# Tuning a minibinder against a thioesterase, swap by swap

A tryptophan on a strand, with arginines for neighbors, marks one end of the binding site on this thioesterase from Pseudomonadota. Elsewhere in the site, helices present a largely hydrophobic patch. The binder was a 63-residue miniprotein with three helices and an acidic N-terminal tail.

Target sequence: MQKAKFQPTLSLDKTCITPLRVSLMDLDIFLEMNNGRHLTLFDIGRFAFAVRTGLWKEVKRRKWGFVVAGSSIRYRKRLHPWQRFEQHTQVLGYDEKWFYFQQIHQRKGVWHAAALIRAAVVSQGKLVPTQTVLEVMNQTDWQPELPEWVQAWITADAQRAWPKKTKS

Starting binder sequence: DDDDDDDDEEEYIAYMKENEDLYQRFFAAAKGLPDGSPEKRMLMLAADHSPELLEALLDYLEQ

The predicted pose of the binder on its target:
């Protein structure tokens, strides 16, 4: 009856909540949600976030795309067949290149898994600066501080430079 | 910790039966989308995991 129960348009600073249920396709040999499936399902929440904030409309209009450059995931409690849970998706902040998402699988108030996702908007294989995305979304006045634990992750990741080309 | 009173297979099956029209909308919409498109991928994932999200996505795409 109530289509209006689907969430109204969100701003980029809000949390998008996506209800999910464990599928048979999620299960490992122990009949619990496979660790990697959490990352697959987090794609759902970022897409829902993009739709509900209006970001997807702008990305599609400009023929932009999304990329994920890295993630850190933590597992606390298993999910079992048929269990309902919520996926919480929010942007914690951004730097010049990347948006940093926190995504959580939560059931009955308990965090089962949580991830930090480093993502960007791209155009023709090039990163779109985060400032440009914020301008397109008319949200340049939103300027969150990245949490200290995110900054520590960024610092640690920066020490792991990709290997340089071998001499030939 | 085993608190599964609202998550059994019977409850899931009953919900699916109540939403047969929704899944026919899904099938029609997915057929009309390019393979590999983000929208089709998200519809497929939503259909498998969240009838609520599936309905919301279908409503959005039909605008």

All structures and outcomes here were computed from models of the interface, not measured. In each round, a script made swaps in the parent, meaning the best binder so far.

## Round 1: L57F

L57, on the binder's third helix, packed against target F47. With L57F, the binder ranked below the parent in predicted binding. The variant had no reliable pose, so contacts could not explain this, though a rigid ring may fit poorly where leucine sat. The parent stayed.

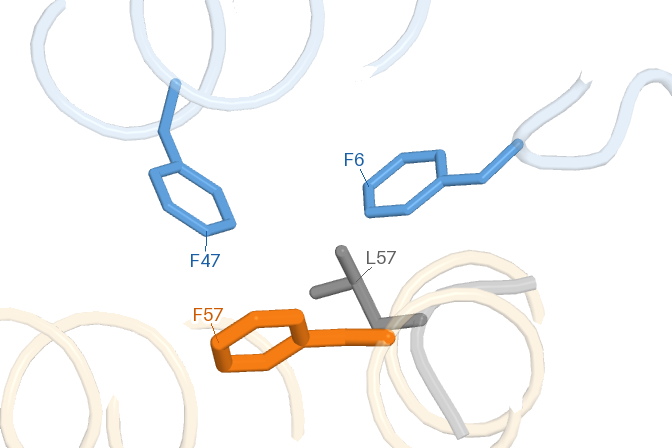
L57F near target F6 and F47, with the old side chain in gray, the new one in orange and target residues in blue. In every panel, a dashed line is a polar contact in that particular model; the description keeps to bonds found in a majority of the models.

## Round 2: E11G+Y12F+A56L

On the binder's first helix, E11 formed a salt bridge with target R21, and Y12 lay against target R21 and W82. A56, on the third helix, touched target F6. Swapping in all three gave a stronger predicted binder, which became the parent.

G11 lost the bridge and F12 kept the tyrosine's partners, while L56 reached target V51 and R52 as well as F6. Binder L53 also gained packing on target I44 and A48. Fuller hydrophobic packing plausibly helped, but no swap could be credited alone.

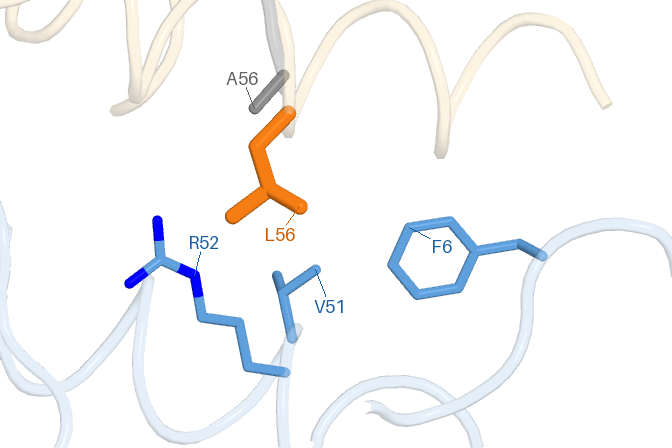
A56L with target F6, V51 and R52.

## Round 3: D7F+E39I+L53W

The tail's D7 touched target Q83, hydrogen-bonded to the R84 backbone and paired with R107. E39, on the second helix, met target W56 and K60, while L53 rested on target T18, I44 and A48. Relative to the parent, these swaps made a far poorer predicted binder and were dropped.

No dependable pose emerged. Lost salt bridges or crowding by tryptophan could have been responsible.

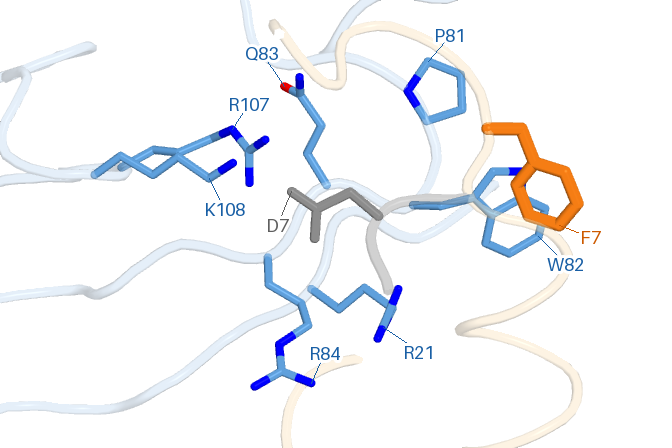
D7F, laid onto the earlier design's pose, with target R21, W82, Q83, R84 and R107.

## Round 4: D2W+F12E+L45I

In the binder, D2 had no lasting contact, F12 lay on target R21 and W82, and second-helix L45 touched target T40 and I44. The prediction was that these swaps weakened binding, so the parent stood.

W2 found no partner. E12 added a salt bridge to target R21, but I45 lost T40, and binder R41 lost its bridge to target D43. A new charge pair may not repay the loss of a ring and nearby packing.

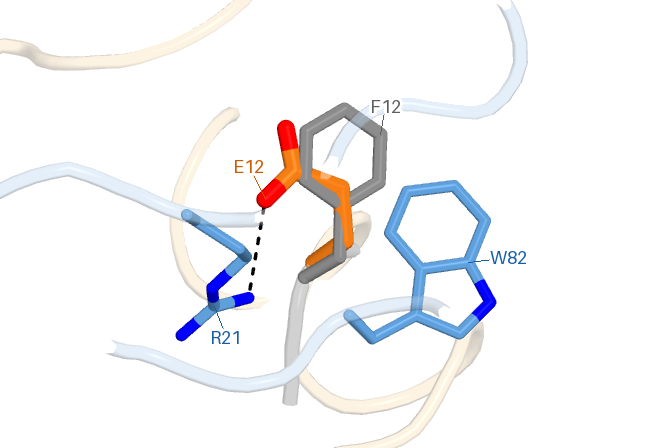
F12E with target R21 and W82.

## Round 5: D8N+H49N+L53D

Binder D8 grazed target R21 and W82. H49 paired backbone to backbone with target R21, packed on S23, D26 and L41, and hydrogen-bonded to D26. L53 sat on target T18, I44 and A48. In the model, this variant bound far less tightly than the parent, and it was discarded.

Its placement was uncertain. Burying a charge at position 53 would likely be costly, as might shortening the well-connected histidine.

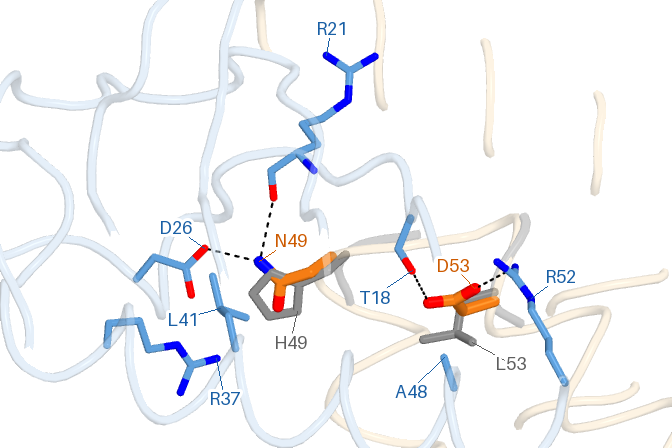
H49N and L53D with target T18, R21, D26, R37, L41, A48 and R52.

## Round 6: D48E

D48, on the binder's second helix, only brushed target S23 and M25. With D48E, the binder ranked alongside the parent in predicted binding, and the parent was kept.

The longer side chain packed on both residues and hydrogen-bonded to S23, but came near target D26. Repulsion between the acids may have canceled the gain.

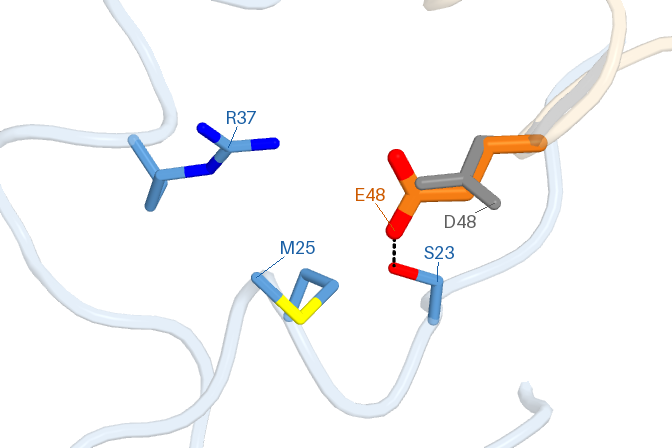
D48E with target S23, M25 and R37.

## Round 7: F12L+E52R+L57M

Binder F12 contacted target R21 and W82, third-helix E52 touched target P19, and L57 met target F47. Swapping all three left a much weaker predicted binder, which went no further.

Without a trustworthy pose, the cause stayed open. One candidate was the loss of the ring at position 12, since flat aromatics stack well with arginine and tryptophan.

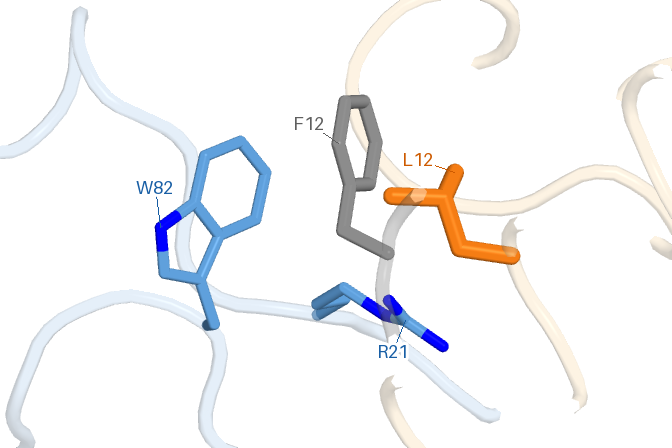
F12L with target R21 and W82.

## Round 8: D2E+S50A+L56V

Binder D2 had no steady partner. S50, in the loop before the third helix, hydrogen-bonded to the backbone of target P19 and touched L20. L56 covered target F6, V51 and R52. Relative to the parent, the variant was a far poorer binder by prediction and was set aside.

The model could not place it confidently. Alanine lacks serine's hydroxyl and valine has less reach than leucine, so either could have mattered.

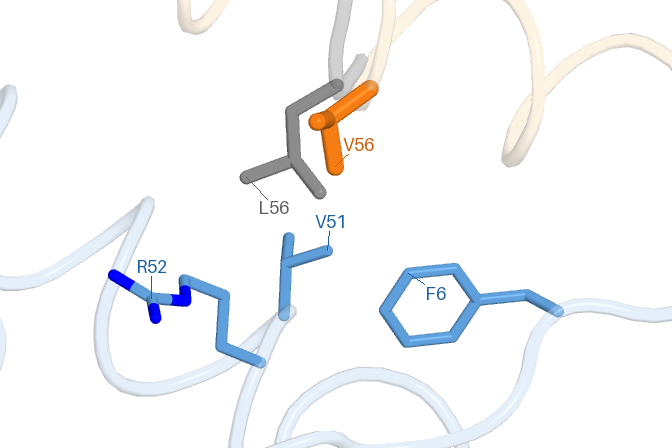
L56V with target F6, V51 and R52.

## Round 9: D8S

D8, near the end of the binder's tail, made only glancing contact with target R21 and W82. The computed result was that D8S strengthened binding, and it became the parent.

S8 merely skimmed target W82, and binder D4 lost a salt bridge to target K108, so the contacts did not explain the gain. Serine may have eased charge crowding in this very acidic stretch.

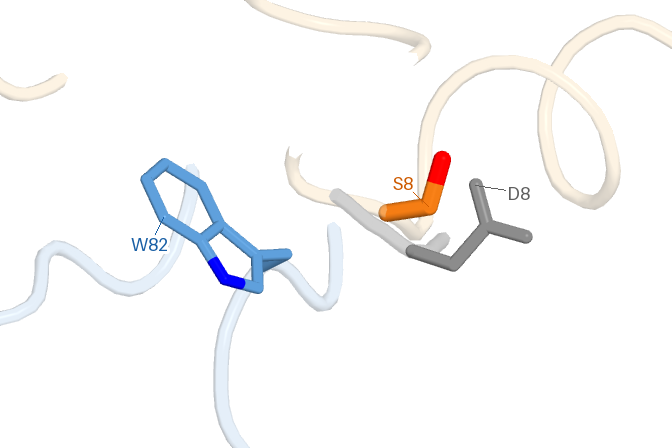
D8S with target W82.

## Round 10: Y15E+G32K+P38I

Neither Y15 nor G32, both on the binder's first helix, held a steady target contact. P38, on the second helix, touched target W56. Taken together, the swaps were predicted to give tighter binding than the parent, and all were carried forward.

E15 formed salt bridges with target R21 and R84, I38 reached target F47 as well as W56, and K32 remained out of contact. An acid facing arginines and a branched hydrocarbon facing rings both plausibly helped, though their shares were unknown.

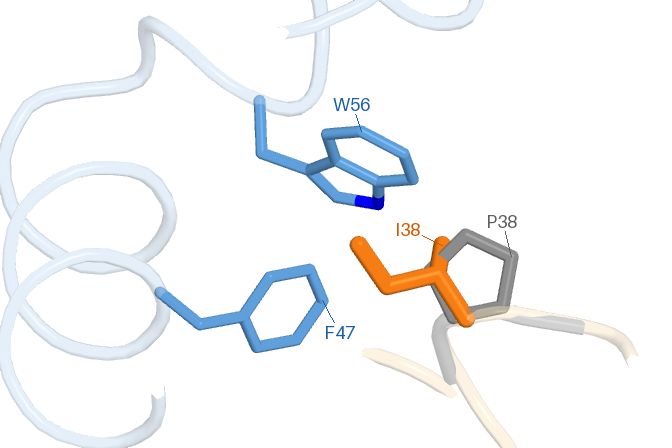
P38I with target F47 and W56.

## Round 11: S8D+G11D+F12W

Binder S8 and G11 lightly touched target R21, with S8 also near W82, and F12 packed on both. With these swaps, the binder ranked far below the parent in predicted binding and was rejected.

W12 kept the same partners and D11 grazed target R84. D8 took up target Q83 and R107, while binder D7 lost its hold on Q83 and the R84 backbone, and binder D6 lost a backbone hydrogen bond to target R21. The tail seemed to have shifted unfavorably, though D8 alone may not have been the cause.

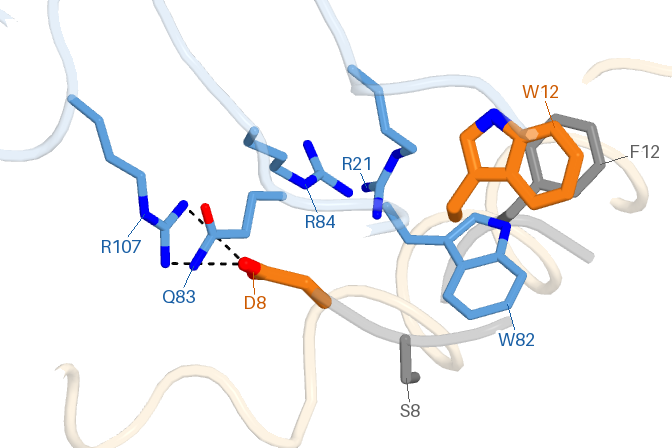
S8D and F12W with target R21, W82, Q83, R84 and R107.

## Round 12: E39I+R41P+L57V

Binder E39 packed on target W56 and paired with K60, R41 had no stable contact by now, and L57 touched target F47. Swapping these produced a weaker predicted binder, so the parent remained.

V57 still met F47, but neither I39 nor P41 engaged the target. Despite some new contacts elsewhere, binder I38 lost target W56, L53 lost target A48 and L56 lost target F6. Proline may have distorted the second helix, compounding the lost salt bridge.

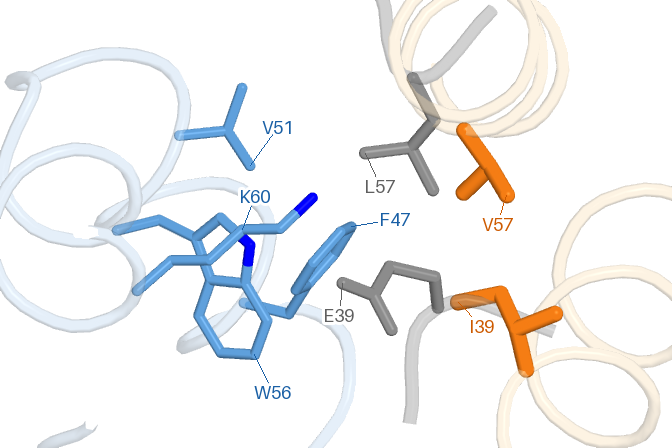
E39I and L57V with target F47, V51, W56 and K60.

## Round 13: D6R

The tail's D6 formed a salt bridge with target R84 and a backbone hydrogen bond to target R21. Relative to the parent, D6R made an about equivalent predicted binder and was not adopted.

R6 put like charges together near R84, but the backbone bond survived and binder D7 picked up the bridge. Neighboring acids could apparently cover for one another.

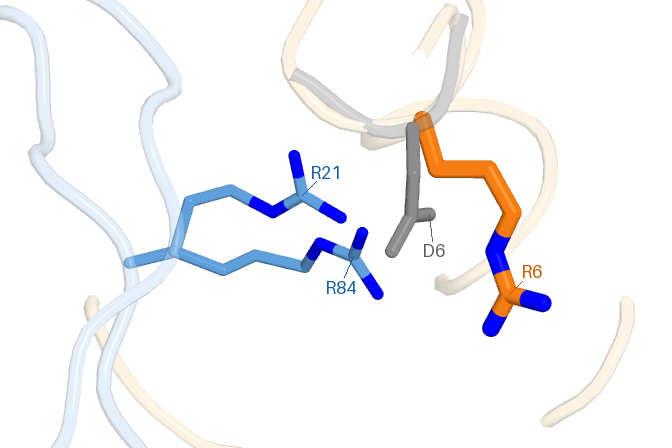
D6R with target R21 and R84.

## Round 14: E15R+M42S+E52N

Binder E15 bridged target R21 and R84, second-helix M42 lay on target I44 and F47, and E52 touched target P19. The model suggested that these swaps greatly weakened binding, and they were dropped.

R15 faced the same arginines with a like charge, S42 lost I44, and N52 kept P19. Repulsion and thinner packing were the likely costs. Unlike position 6, position 15 may have had no neighbor to cover for it.

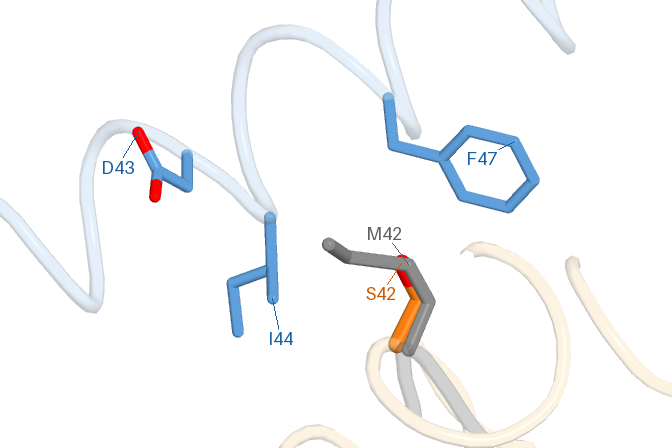
M42S with target D43, I44 and F47.

## Round 15: D2N+E9L+I38V

In this parent, D2 paired with target R107, first-helix E9 leaned on target W82, and I38 met target F47 and W56. The variant was expected to bind about as tightly as the parent, which stayed.

N2 lost the bridge, while L9 and V38 kept their packing partners. The tip of the tail probably contributed little, and valine appeared adequate at position 38.

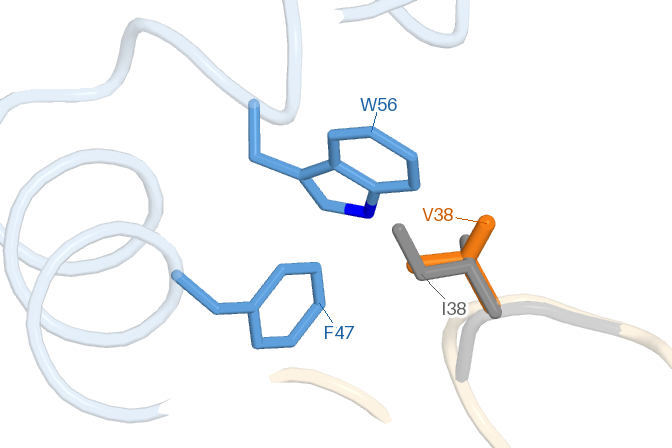
I38V with target F47 and W56.

## Round 16: L61F

L61, late in the binder's third helix, had no consistent target contact. With L61F, the binder ranked level with the parent in predicted binding, and the swap was not kept.

The ring reached target F47. Binder I38, M42 and L57 already touched that residue, so more coverage may have added little.

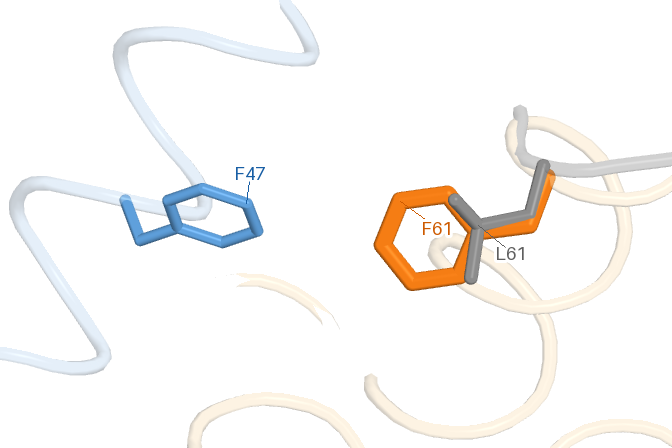
L61F with target F47.

## Round 17: D2E+D7V+G11W

Binder D2 and D7 both paired with target R107, and D7 also held Q83 and the R84 backbone. G11 only skimmed target R21. Swapping all three gave a far weaker predicted binder, which was discarded.

E2 lost contact, V7 packed on target W82, Q83 and R84, and W11 lay on target R21 and R84. Binder D6 gained a bridge to target R107 but lost its backbone bond to R21. Nonpolar bulk seemed a poor substitute for the tail's hydrogen bonds.

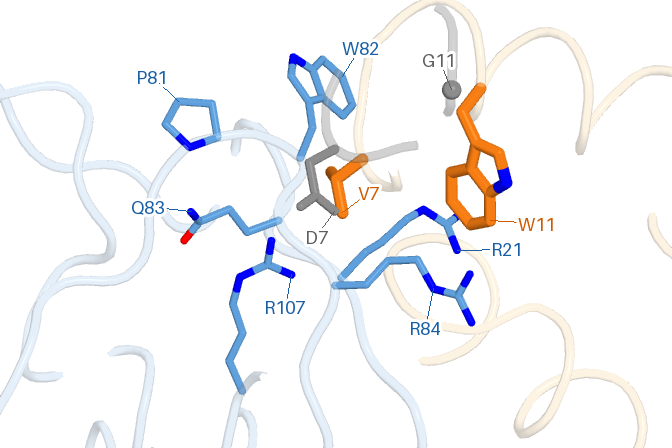
D7V and G11W with target R21, P81, W82, Q83, R84 and R107.

## Round 18: L45A+H49R+L53Y

Binder L45 touched target T40 and I44, H49 held target R21, S23, D26 and L41, and L53 sat on target T18, I44 and A48. Relative to the parent, the swaps made a poorer predicted binder and were not kept.

A45 lost T40. R49 kept the backbone pairing and formed a salt bridge with D26, but approached target R37. Y53 kept its partners and hydrogen-bonded to the I44 backbone. Repulsion and lost packing may have outweighed the new bonds.

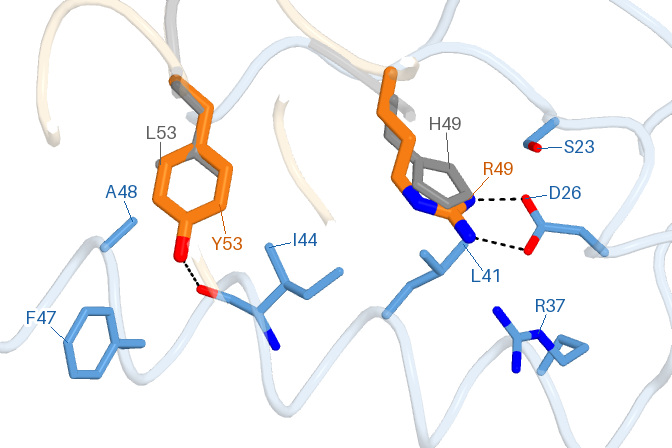
H49R and L53Y with target S23, D26, R37, L41, I44, F47 and A48.

## The final design

The best design came from round 10 and carried D8S+E11G+Y12F+Y15E+G32K+P38I+A56L. It ranked far above the start in predicted binding, with a confidently modelled interface.

Final binder sequence: DDDDDDDSEEGFIAEMKENEDLYQRFFAAAKKLPDGSIEKRMLMLAADHSPELLELLLDYLEQ

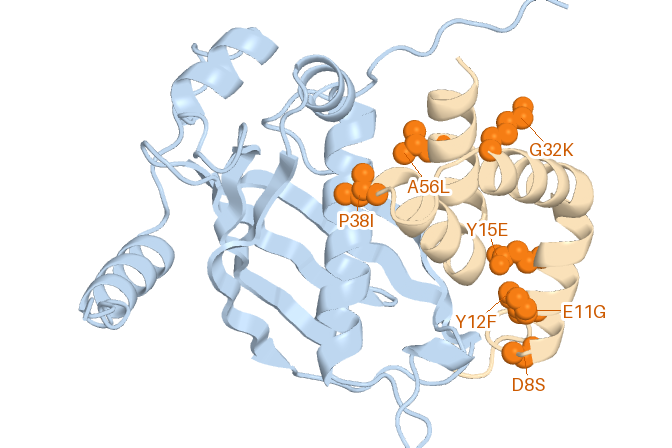
The final complex, with the target in pale blue, the binder in pale orange and side chains that differ from the start as orange spheres.

## What this target wants

Most swaps came in groups, so single-position preferences remain inferences. On the target's helical patch around I44, F47, V51 and W56, and at nearby F6, the predictions favor aliphatic binder side chains: isoleucine or valine at 38, methionine at 42, and leucine at 45, 53, 56 and 57. Binder Y60 rounds out this packing, with E39 pairing with target K60 at its edge.

Around target R21, W82, R84 and R107, they favor binder F12 for packing, acids at 7 and 15, and serine over aspartate at 8. Binder H49 and S50 supply hydrogen bonds to the target's backbone at R21 and P19.

The predictions argue against phenylalanine at binder position 57 and, less directly, against charge or extra bulk at 53, arginine at 15 or 49, and hydrophobic residues at 7. Extra contacts at 48 and 61 brought no predicted gain, so a new contact alone is no reason to keep a swap.